A glutamate flanked by an arginine and a phenylalanine marks this site on a DksA C4-type domain-containing protein from Desulfovibrio. It sits in a loop, and the rest of the site takes in several strands and a proline-rich stretch near the C-terminus. The binder is an antibody Fv. All structures and outcomes here come from a prediction model rather than experiment, so real binding may differ.

Target: MLDYRRFKEINDLFAAGQAEQARRLLMELQSRCIALRDEMERLRQQVHALEEILYLSKHLRQENGVYWLTTAGVRQGPFCPYCYDTLGTLIRLEAREFSLSCPACGQGHPLPPPAAAPRMARIIPFAR

Starting Fv: VH: QVQLVQSGAEVKKPGSSVKVSCKASGYTLSGQAMHWVRQAPGQGLEWIGYILPLYEIIEYNQKFKDKATITADESTNTAYMELSSLRSEDTAVYYCARREEGNAYWGQGTLVTVSS VL: DIQMTQSPSTLSASVGDRVTITCSASSSVEEFHWYQQKPGKAPKLLIYTASNLGSGVPARFSGSGSGTEFTLTISSLQPDDFATYYCHQWSKSPSTFGQGTKVEVK

Predicted structure:
């Protein structure tokens, strides 16, 4: 879109005493620059939106039937898989007596049965 | 055999804190909710809150939100409840409890007495 | 908060009597349970989900009801049944208990 030869054309017209024609081309070039700037801003916004989608797809992990999001070493969740898979929304699950439930879609996720014997537990990664 | 063994009785002064432990055996606590319930002398049962370590969920009764802090240590299979800024009305037996379908398992209770 | 109101607060009965305890919730509940507690001991689960017998609970205990009204029945009271009984809900946070019903010897 922007062509340095147009600057040369405008300068040549000024040098040839054709100032009115030179000003018309200069105004046209300014309008094209403004349009290009606006297009760049639209594309930057589009790239940002796509980067957010890719970030979630890369950093969401399914563990024990629910989604978790890890950002900068901080783990967030648990999130409803149904809401993310169908709508792309992150809805935090709430505990019921024997299940987790989604307050938005109502889907339930049963808690796992207890393990038979105690074993070495890991540090709870989120609960601080 | 599922068993919950709590720490022993405590006598505390007003303004201090206490941390009650609940060691689970016969199962791994991470996937199961551990509840805390209190009973003041001669009174009924009050639910304090619970922890579900696998899903990193801790929920409190609003009444105890600024009083109790519930944690768990999965490496020792032990849940904890800390009571802060103790007052005489915090004198009670404190229970840890786990529910499954058709069964409930309770610790033996921990008497916390707050007196001058 | 869902308030759980038991009736009666105290009940005097003899061995062999049919005992009925009621619990009224301030709003509809589905996760409803009955506990038995003897002095100096932790509560014991009797009835879960309104009507199902807990593990190892004698058949003389039964539960019924739904919505806001629930009933615990002991068909023929035994000496081991003198205790305090609590209703309990977990349909909405916070989980709440009834105030208790003490069943004592007449």
């Amino acid at each position: 879109m922007l062509d340095y030869r147009r600057f040369k054309e405008i300068n040549d017209l000024f040098a040839a005493g054709q100032a009115e024609q030179a000003r018309r081309l200069l105004m046209e070039l300014q309008s094209r620059c403004i349009a290009l700037r606006d297009e760049m801003e639209r594309l930057r916004q589009q790239v940002h939106a796509l980067e957010e989608i890719l970030y979630l797809s890369k950093h969401l992990r399914q563990e024990n039937g629910v989604y978790w999001l890890t950002t900068a070493g901080v783990r967030q969740g648990p999130f409803c898989p149904y809401c993310y898979d169908t709508l792309g929304t992150l809805i935090r699950l709430e505990a019921r007596e024997f299940s987790l439930s989604c307050p938005a879609c109502g889907q339930g996720h049963p808690l796992p049965p207890p393990a038979a014997a105690p074993r070495m537990a890991r540090i709870i990664p989120f609960a601080r | 055999q599922v068993q919950l063994v709590q720490s022993g009785a405590e006598v505390k002064k007003p303004g201090s804190s206490v941390k009650v432990s609940c060691k689970a055996s016969g199962y791994t606590l991470s996937g199961q909710a551990m509840h805390w319930v209190r009973q003041a002398p001669g009174q009924g049962l009050e639910w304090i809150g619970y922890i579900l370590p696998l899903y990193e969920i801790i929920e409190y009764n609003q009444k105890f939100k600024d009083k109790a802090t519930i944690t768990a240590d999965e490496s020792t299979n032990t849940a904890y409840m800390e009571l802060s800024s103790l007052r005489s009305e915090d004198t009670a037996v404190y229970y840890c409890a786990r529910r499954e379908e058709g069964n409930a398992y309770w610790g033996q209770g921990t008497l916390v007495t707050v007196s001058s | 908060d869902i308030q759980m109101t038991q009736s009666p607060s105290t009940l005097s009965a003899s061995v062999g009597d049919r005992v009925t305890i009621t619990c009224s919730a301030s709003s509809s509940v589905e996760e409803f349970h009955w506990y038995q507690q003897k002095p100096g001991k932790a509560p014991k689960l009797l009835i879960y989900t309104a009507s199902n017998l807990g593990s190892g609970v004698p058949a003389r205990f039964s539960g019924s009801g739904s919505g806001t009204e629930f009933t615990l029945t002991i068909s023929s009271l035994q000496p081991d049944d003198f205790a305090t009984y609590y209703c309990h809900q977990w349909s909405k946070s916070p989980s709440t208990f009834g105030q208790g019903t003490k069943v004592e010897v007449k």

Numbering runs sequentially along each chain. Antibody residues carry VH or VL, and unprefixed residues, like that glutamate, E97, belong to the target. Each variant is built on and compared with the incumbent, the best design so far.

## Three mutations in CDR-H2

What do VH Y50K, L52E and L54W do together? They are predicted to weaken binding. In the starting design, VH Y50 rests against A95, VH L52 against L111, and VH L54 against N64 and P112. The variant has no reliable placement, so its contacts are unknown. Two charges and a bulky ring may fit this largely nonpolar surface poorly, but their effects cannot be separated.

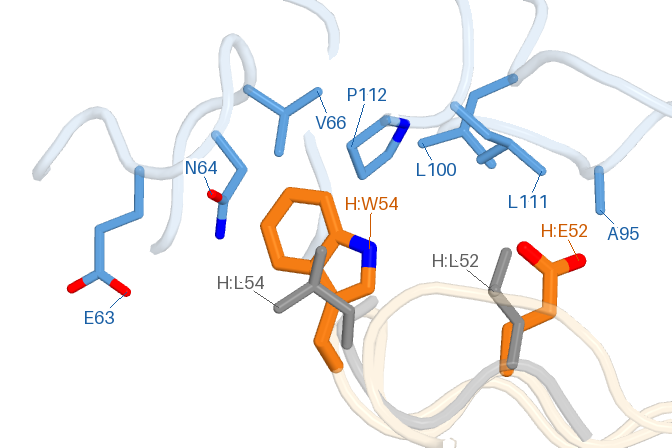
VH L54W and L52E, overlaid on the earlier design's pose near N64, L111 and P112, with old side chains gray, new ones orange and target residues blue. In every panel, a dashed line is a polar contact in that particular model; a bond that most other predictions lack is treated as absent in the text.

## An aspartate at VH 50

How does VH Y50D fare alone? It is predicted to be neutral, and the starting design stays. The mutation swaps the ring touching A95 for a short acid, yet the model cannot place the variant with confidence. The tie is therefore weak evidence that aspartate is tolerated, and the contacts do not explain it.

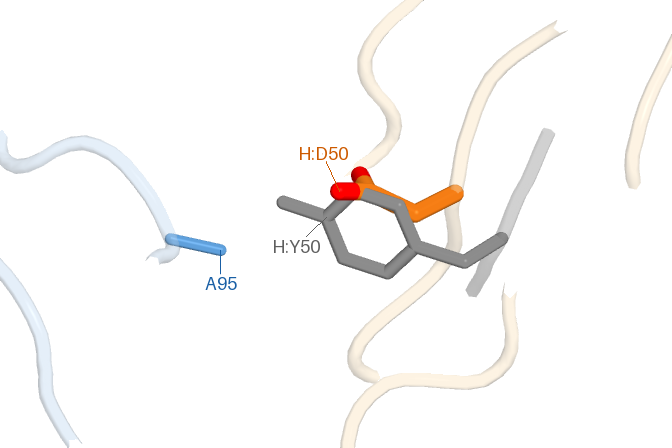
VH Y50D beside A95.

## An amide in CDR-H1

Does VH T28N change anything? The prediction stays about level. The threonine only grazes A115, whereas the asparagine hydrogen-bonds to the backbone of A117. Elsewhere, VH Y55 loses its packing against N64. The changes may offset each other, or an exposed hydrogen bond may be worth little when water can supply the same. The variant is not kept.

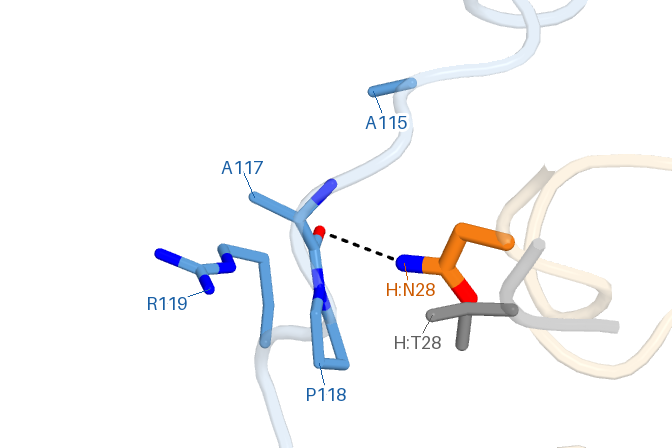
VH T28N with A115, A117, P118 and R119.

## Two phenylalanines

What about VH A33F with Y55F? The pair is predicted to strengthen binding greatly and becomes the incumbent. VH A33 has no steady contact with the target, while a phenylalanine there reaches A95, R96, E97 and L111, apparently filling unused space.

VH F55 gives up the tyrosine's hydrogen bond to the N64 backbone, keeps its contacts with N64, V66, L100, L111 and P112, and adds P78. A ring without a hydroxyl plausibly suits such greasy neighbors. VL E31 also comes into contact with E97. The credit belongs to the pair, since neither mutation is tested alone.

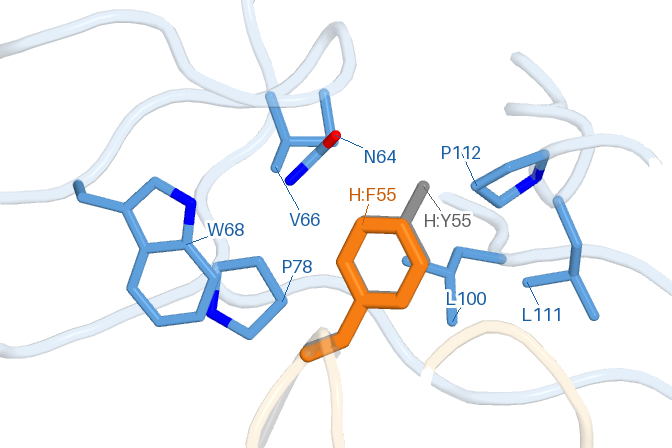
VH Y55F among N64, V66, W68, P78, L100, L111 and P112.

## Along the proline stretch

Where do VH T28G and Q32R leave the design? They come out behind in the prediction. In the incumbent, VH T28 makes a backbone-to-backbone hydrogen bond with A115; the glycine merely brushes P114. The arginine preserves the glutamine's hydrogen bond to the P112 backbone and its contact with P114, but VH R98 loses P114 and VL E31 loses E97. Glycine may loosen the loop, though the larger, charged arginine could also be responsible.

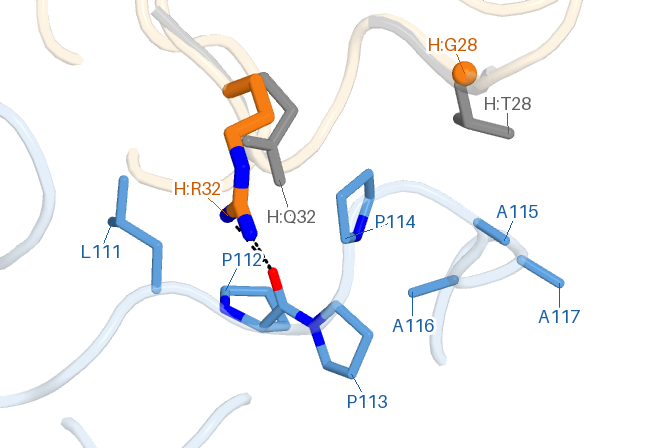
VH Q32R and T28G along the target stretch from L111 to A117.

## Glycine, tyrosine and aspartate

What follows from VH L54G, F55Y and E100D? The combination is predicted to be strongly deleterious, and no trustworthy pose emerges. Glycine removes the side chain that meets N64 and P112, tyrosine returns a hydroxyl to the nonpolar patch, and aspartate shortens a residue that only skims F98 and P114. The CDR-H2 mutations are the likelier culprits because they alter closer contacts.

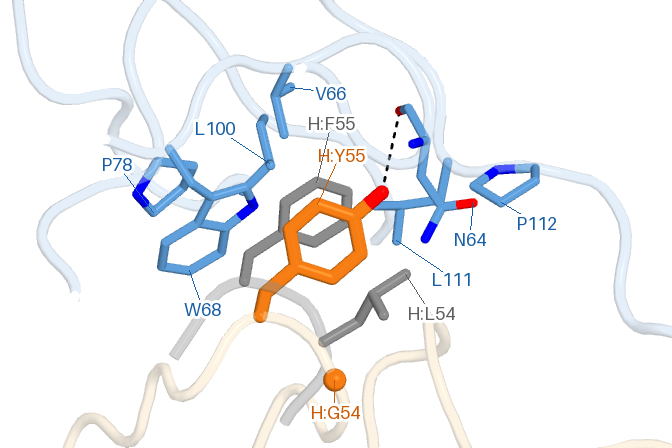
VH F55Y and L54G near N64, V66, L100, L111 and P112.

## Reshaping CDR-H2

How does the Fv respond to VH L52V, L54G and E56F? It falls far behind in the prediction, with its position on the target uncertain. The first two mutations trim leucines that touch L111, N64 and P112. The third replaces a glutamate that lies against W68 and forms a salt bridge with R75, which phenylalanine cannot do. VH L54G now appears in two large losses, suggestive but never isolated.

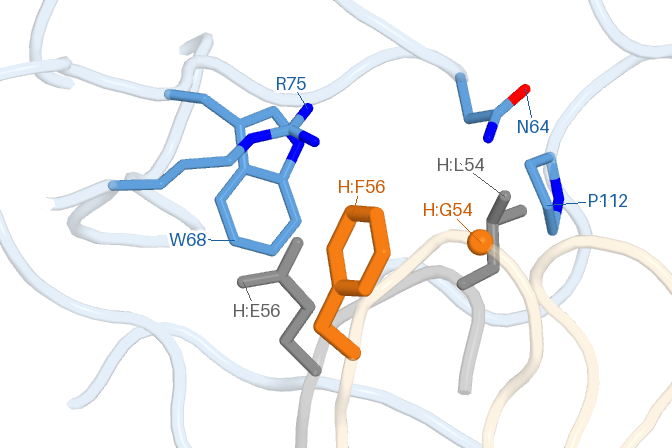
VH L54G and E56F with N64, W68, R75 and P112.

## An amide in CDR-L1

What is the effect of VL E31N? It is predicted to be beneficial and joins the incumbent. The original glutamate touches E97, putting two negative charges close together. Asparagine keeps the contact without the charge, so relief of repulsion is the natural reading. VH T28 also gains a backbone-to-backbone hydrogen bond with P114.

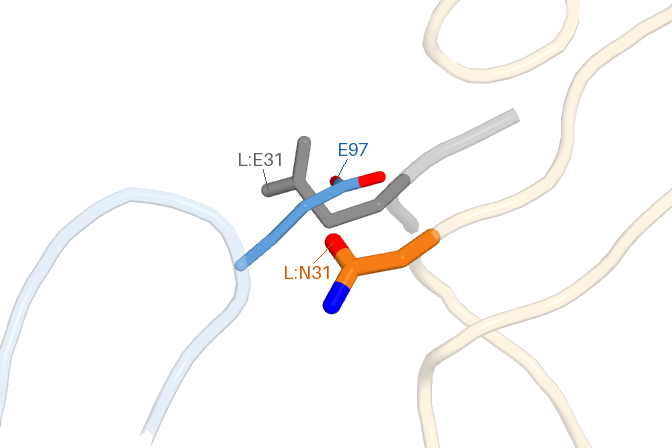
VL E31N next to E97.

## Three smaller side chains

What happens with VH Y27F, F55S and E56D? Predicted binding weakens sharply, and the model settles on no dependable arrangement. In the incumbent, VH F55 touches N64, V66, W68, P78, L100, L111 and P112, a surface that serine is too small to cover. Aspartate shortens the reach toward R75, while VH Y27, beside P114, loses only its hydroxyl. Losing the ring at VH 55 probably matters most, although the three are untested separately.

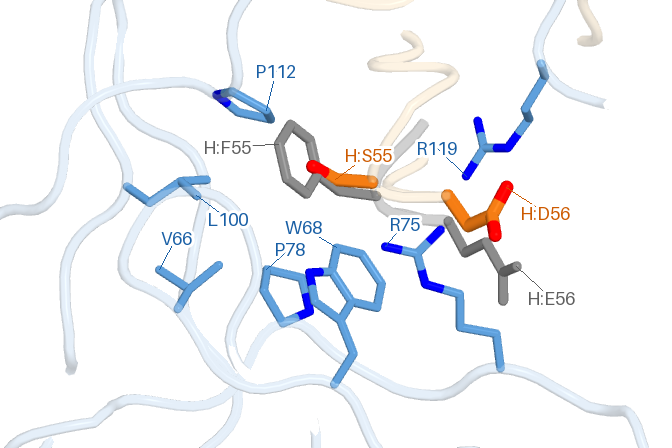
VH F55S and E56D with V66, W68, R75, P78, L100 and P112.

## Aromatics on both chains

How do VH F55Y, VL N31Y and VL W90F compare with the incumbent? They are predicted to be deleterious. VH Y55 regains its hydrogen bond to the N64 backbone but lacks the phenylalanine's contacts with W68 and P78. VL Y31 still touches E97, and VL F90 keeps E97 while losing the tryptophan's contact with R96. VH F33 picks up F98. The result fits a preference for phenylalanine at VH 55, but either VL mutation could contribute.

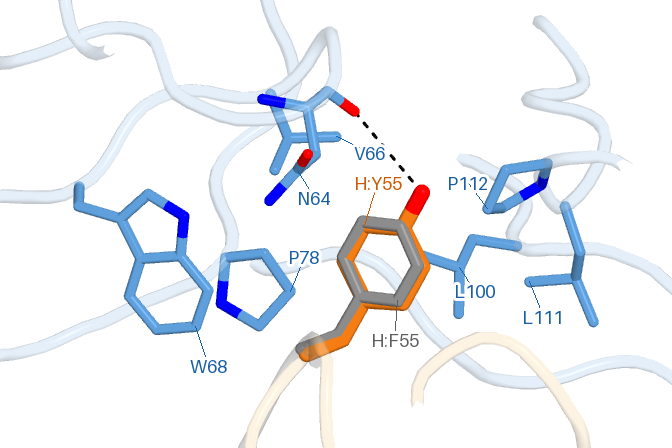
VH F55Y surrounded by N64, V66, W68, P78, L100, L111 and P112.

## The two CDR3 loops

Do VH R98Y and VL W90L shift the balance? Together they are predicted to be neutral, so the incumbent stands. The tyrosine makes only glancing contact with P114, which the arginine lies firmly against, and the leucine keeps E97 but lets go of R96. These lost contacts seem to carry little weight, unless something unseen compensates.

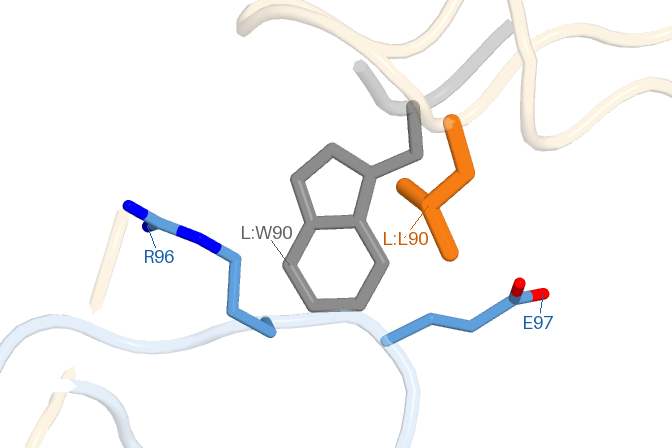
VL W90L beside R96 and E97.

## Arginine and aspartate in VH

What comes of VH Y27R with E100D? The prediction puts this variant behind. Arginine still touches P114, and aspartate, like the glutamate before it, hardly reaches F98. However, VH T28 loses its backbone hydrogen bond with P114, and VH L52 loses L111. An aromatic ring often stacks well on proline and may steady CDR-H1 better than a flexible arginine, though VH E100D could share the blame.

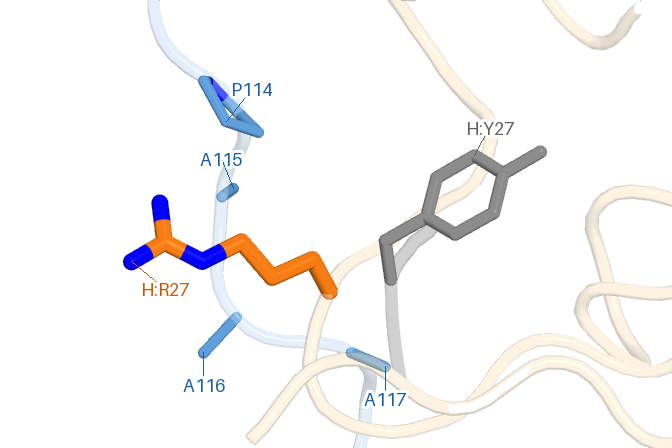
VH Y27R with P114, A115, A116 and A117.

## An isoleucine in CDR-H3

And VH R99I by itself? It is predicted to weaken binding. The arginine forms a salt bridge with E97 and lies against F98; isoleucine cannot make the bridge and scarcely meets the ring. VH F33 and VH E101 gain contact with F98, but VH F33 and VL W90 both lose R96. This position appears to need a long, positive side chain that serves both E97 and F98.

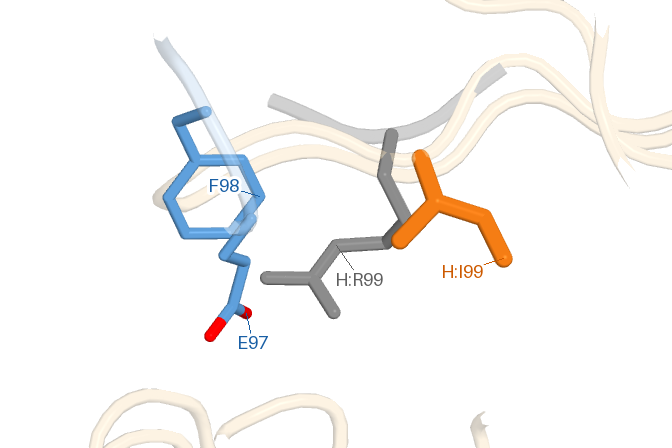
VH R99I facing E97 and F98.

## One mutation in each VH loop

How do VH T28Y, Y50F and E101V work out? They come out ahead in the prediction and are carried forward. VH Y28 keeps the backbone hydrogen bond with P114, trading the threonine's bond to the A116 backbone for packing along A115, A116 and A117. VH F50 touches A95 as the tyrosine does. VH V101 settles against F98, which the glutamate only brushes, and removes another negative charge from the neighborhood of E97. VH F33 also gains F98, and VH L54 gains P118. Broader nonpolar contact is a plausible explanation, with no single mutation established as the cause.

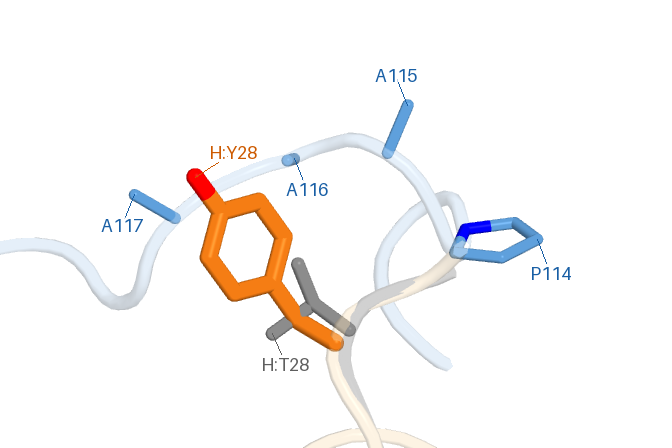
VH T28Y alongside P114, A115, A116 and A117.

## What the predictions favor

The best design overall carries VH T28Y, A33F, Y50F, Y55F and E101V, plus VL E31N. It comes out far ahead of the start in the prediction, with a moderately confident interface.

Its sequence: VH: QVQLVQSGAEVKKPGSSVKVSCKASGYYLSGQFMHWVRQAPGQGLEWIGFILPLFEIIEYNQKFKDKATITADESTNTAYMELSSLRSEDTAVYYCARREVGNAYWGQGTLVTVSS VL: DIQMTQSPSTLSASVGDRVTITCSASSSVENFHWYQQKPGKAPKLLIYTASNLGSGVPARFSGSGSGTEFTLTISSLQPDDFATYYCHQWSKSPSTFGQGTKVEVK

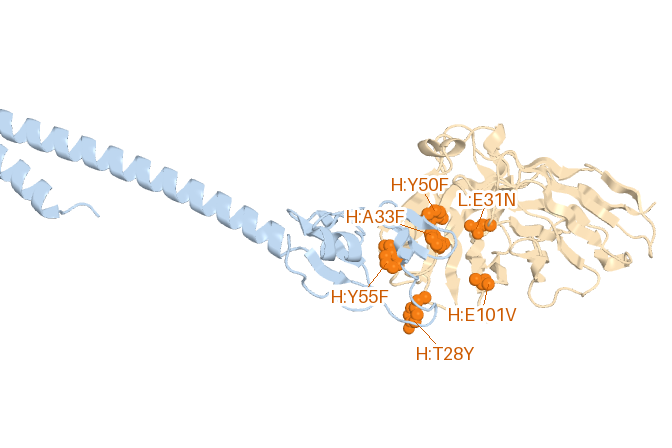
The final complex, with the target pale blue, the binder pale orange and side chains that differ from the start as orange spheres.

Around E97, the predictions favor arginine at VH 99 and a neutral amide in place of the acid at VL 31, the two preferences that single mutations support most clearly. VL H33 adds a hydrogen bond to E97 but is never varied.

Evidence from combined mutations favors phenylalanine at VH 33, against A95 through F98 and L111, and at VH 55, against V66, L100, L111 and P112. Leucines at VH 52 and 54 flank that patch, and glutamate at VH 56 pairs with R75. The proline-rich stretch appears to suit tyrosines at VH 27 and 28, with VH Q32 bonding to its backbone, and F98 accommodates valine at VH 101. VH 98 and VL 90 look more forgiving.

The predictions argue against putting an acid beside E97, giving up its salt bridge, or shrinking the nonpolar side chains at VH 52, 54 and 55. They give little reason to trade nonpolar contact for an extra hydrogen bond.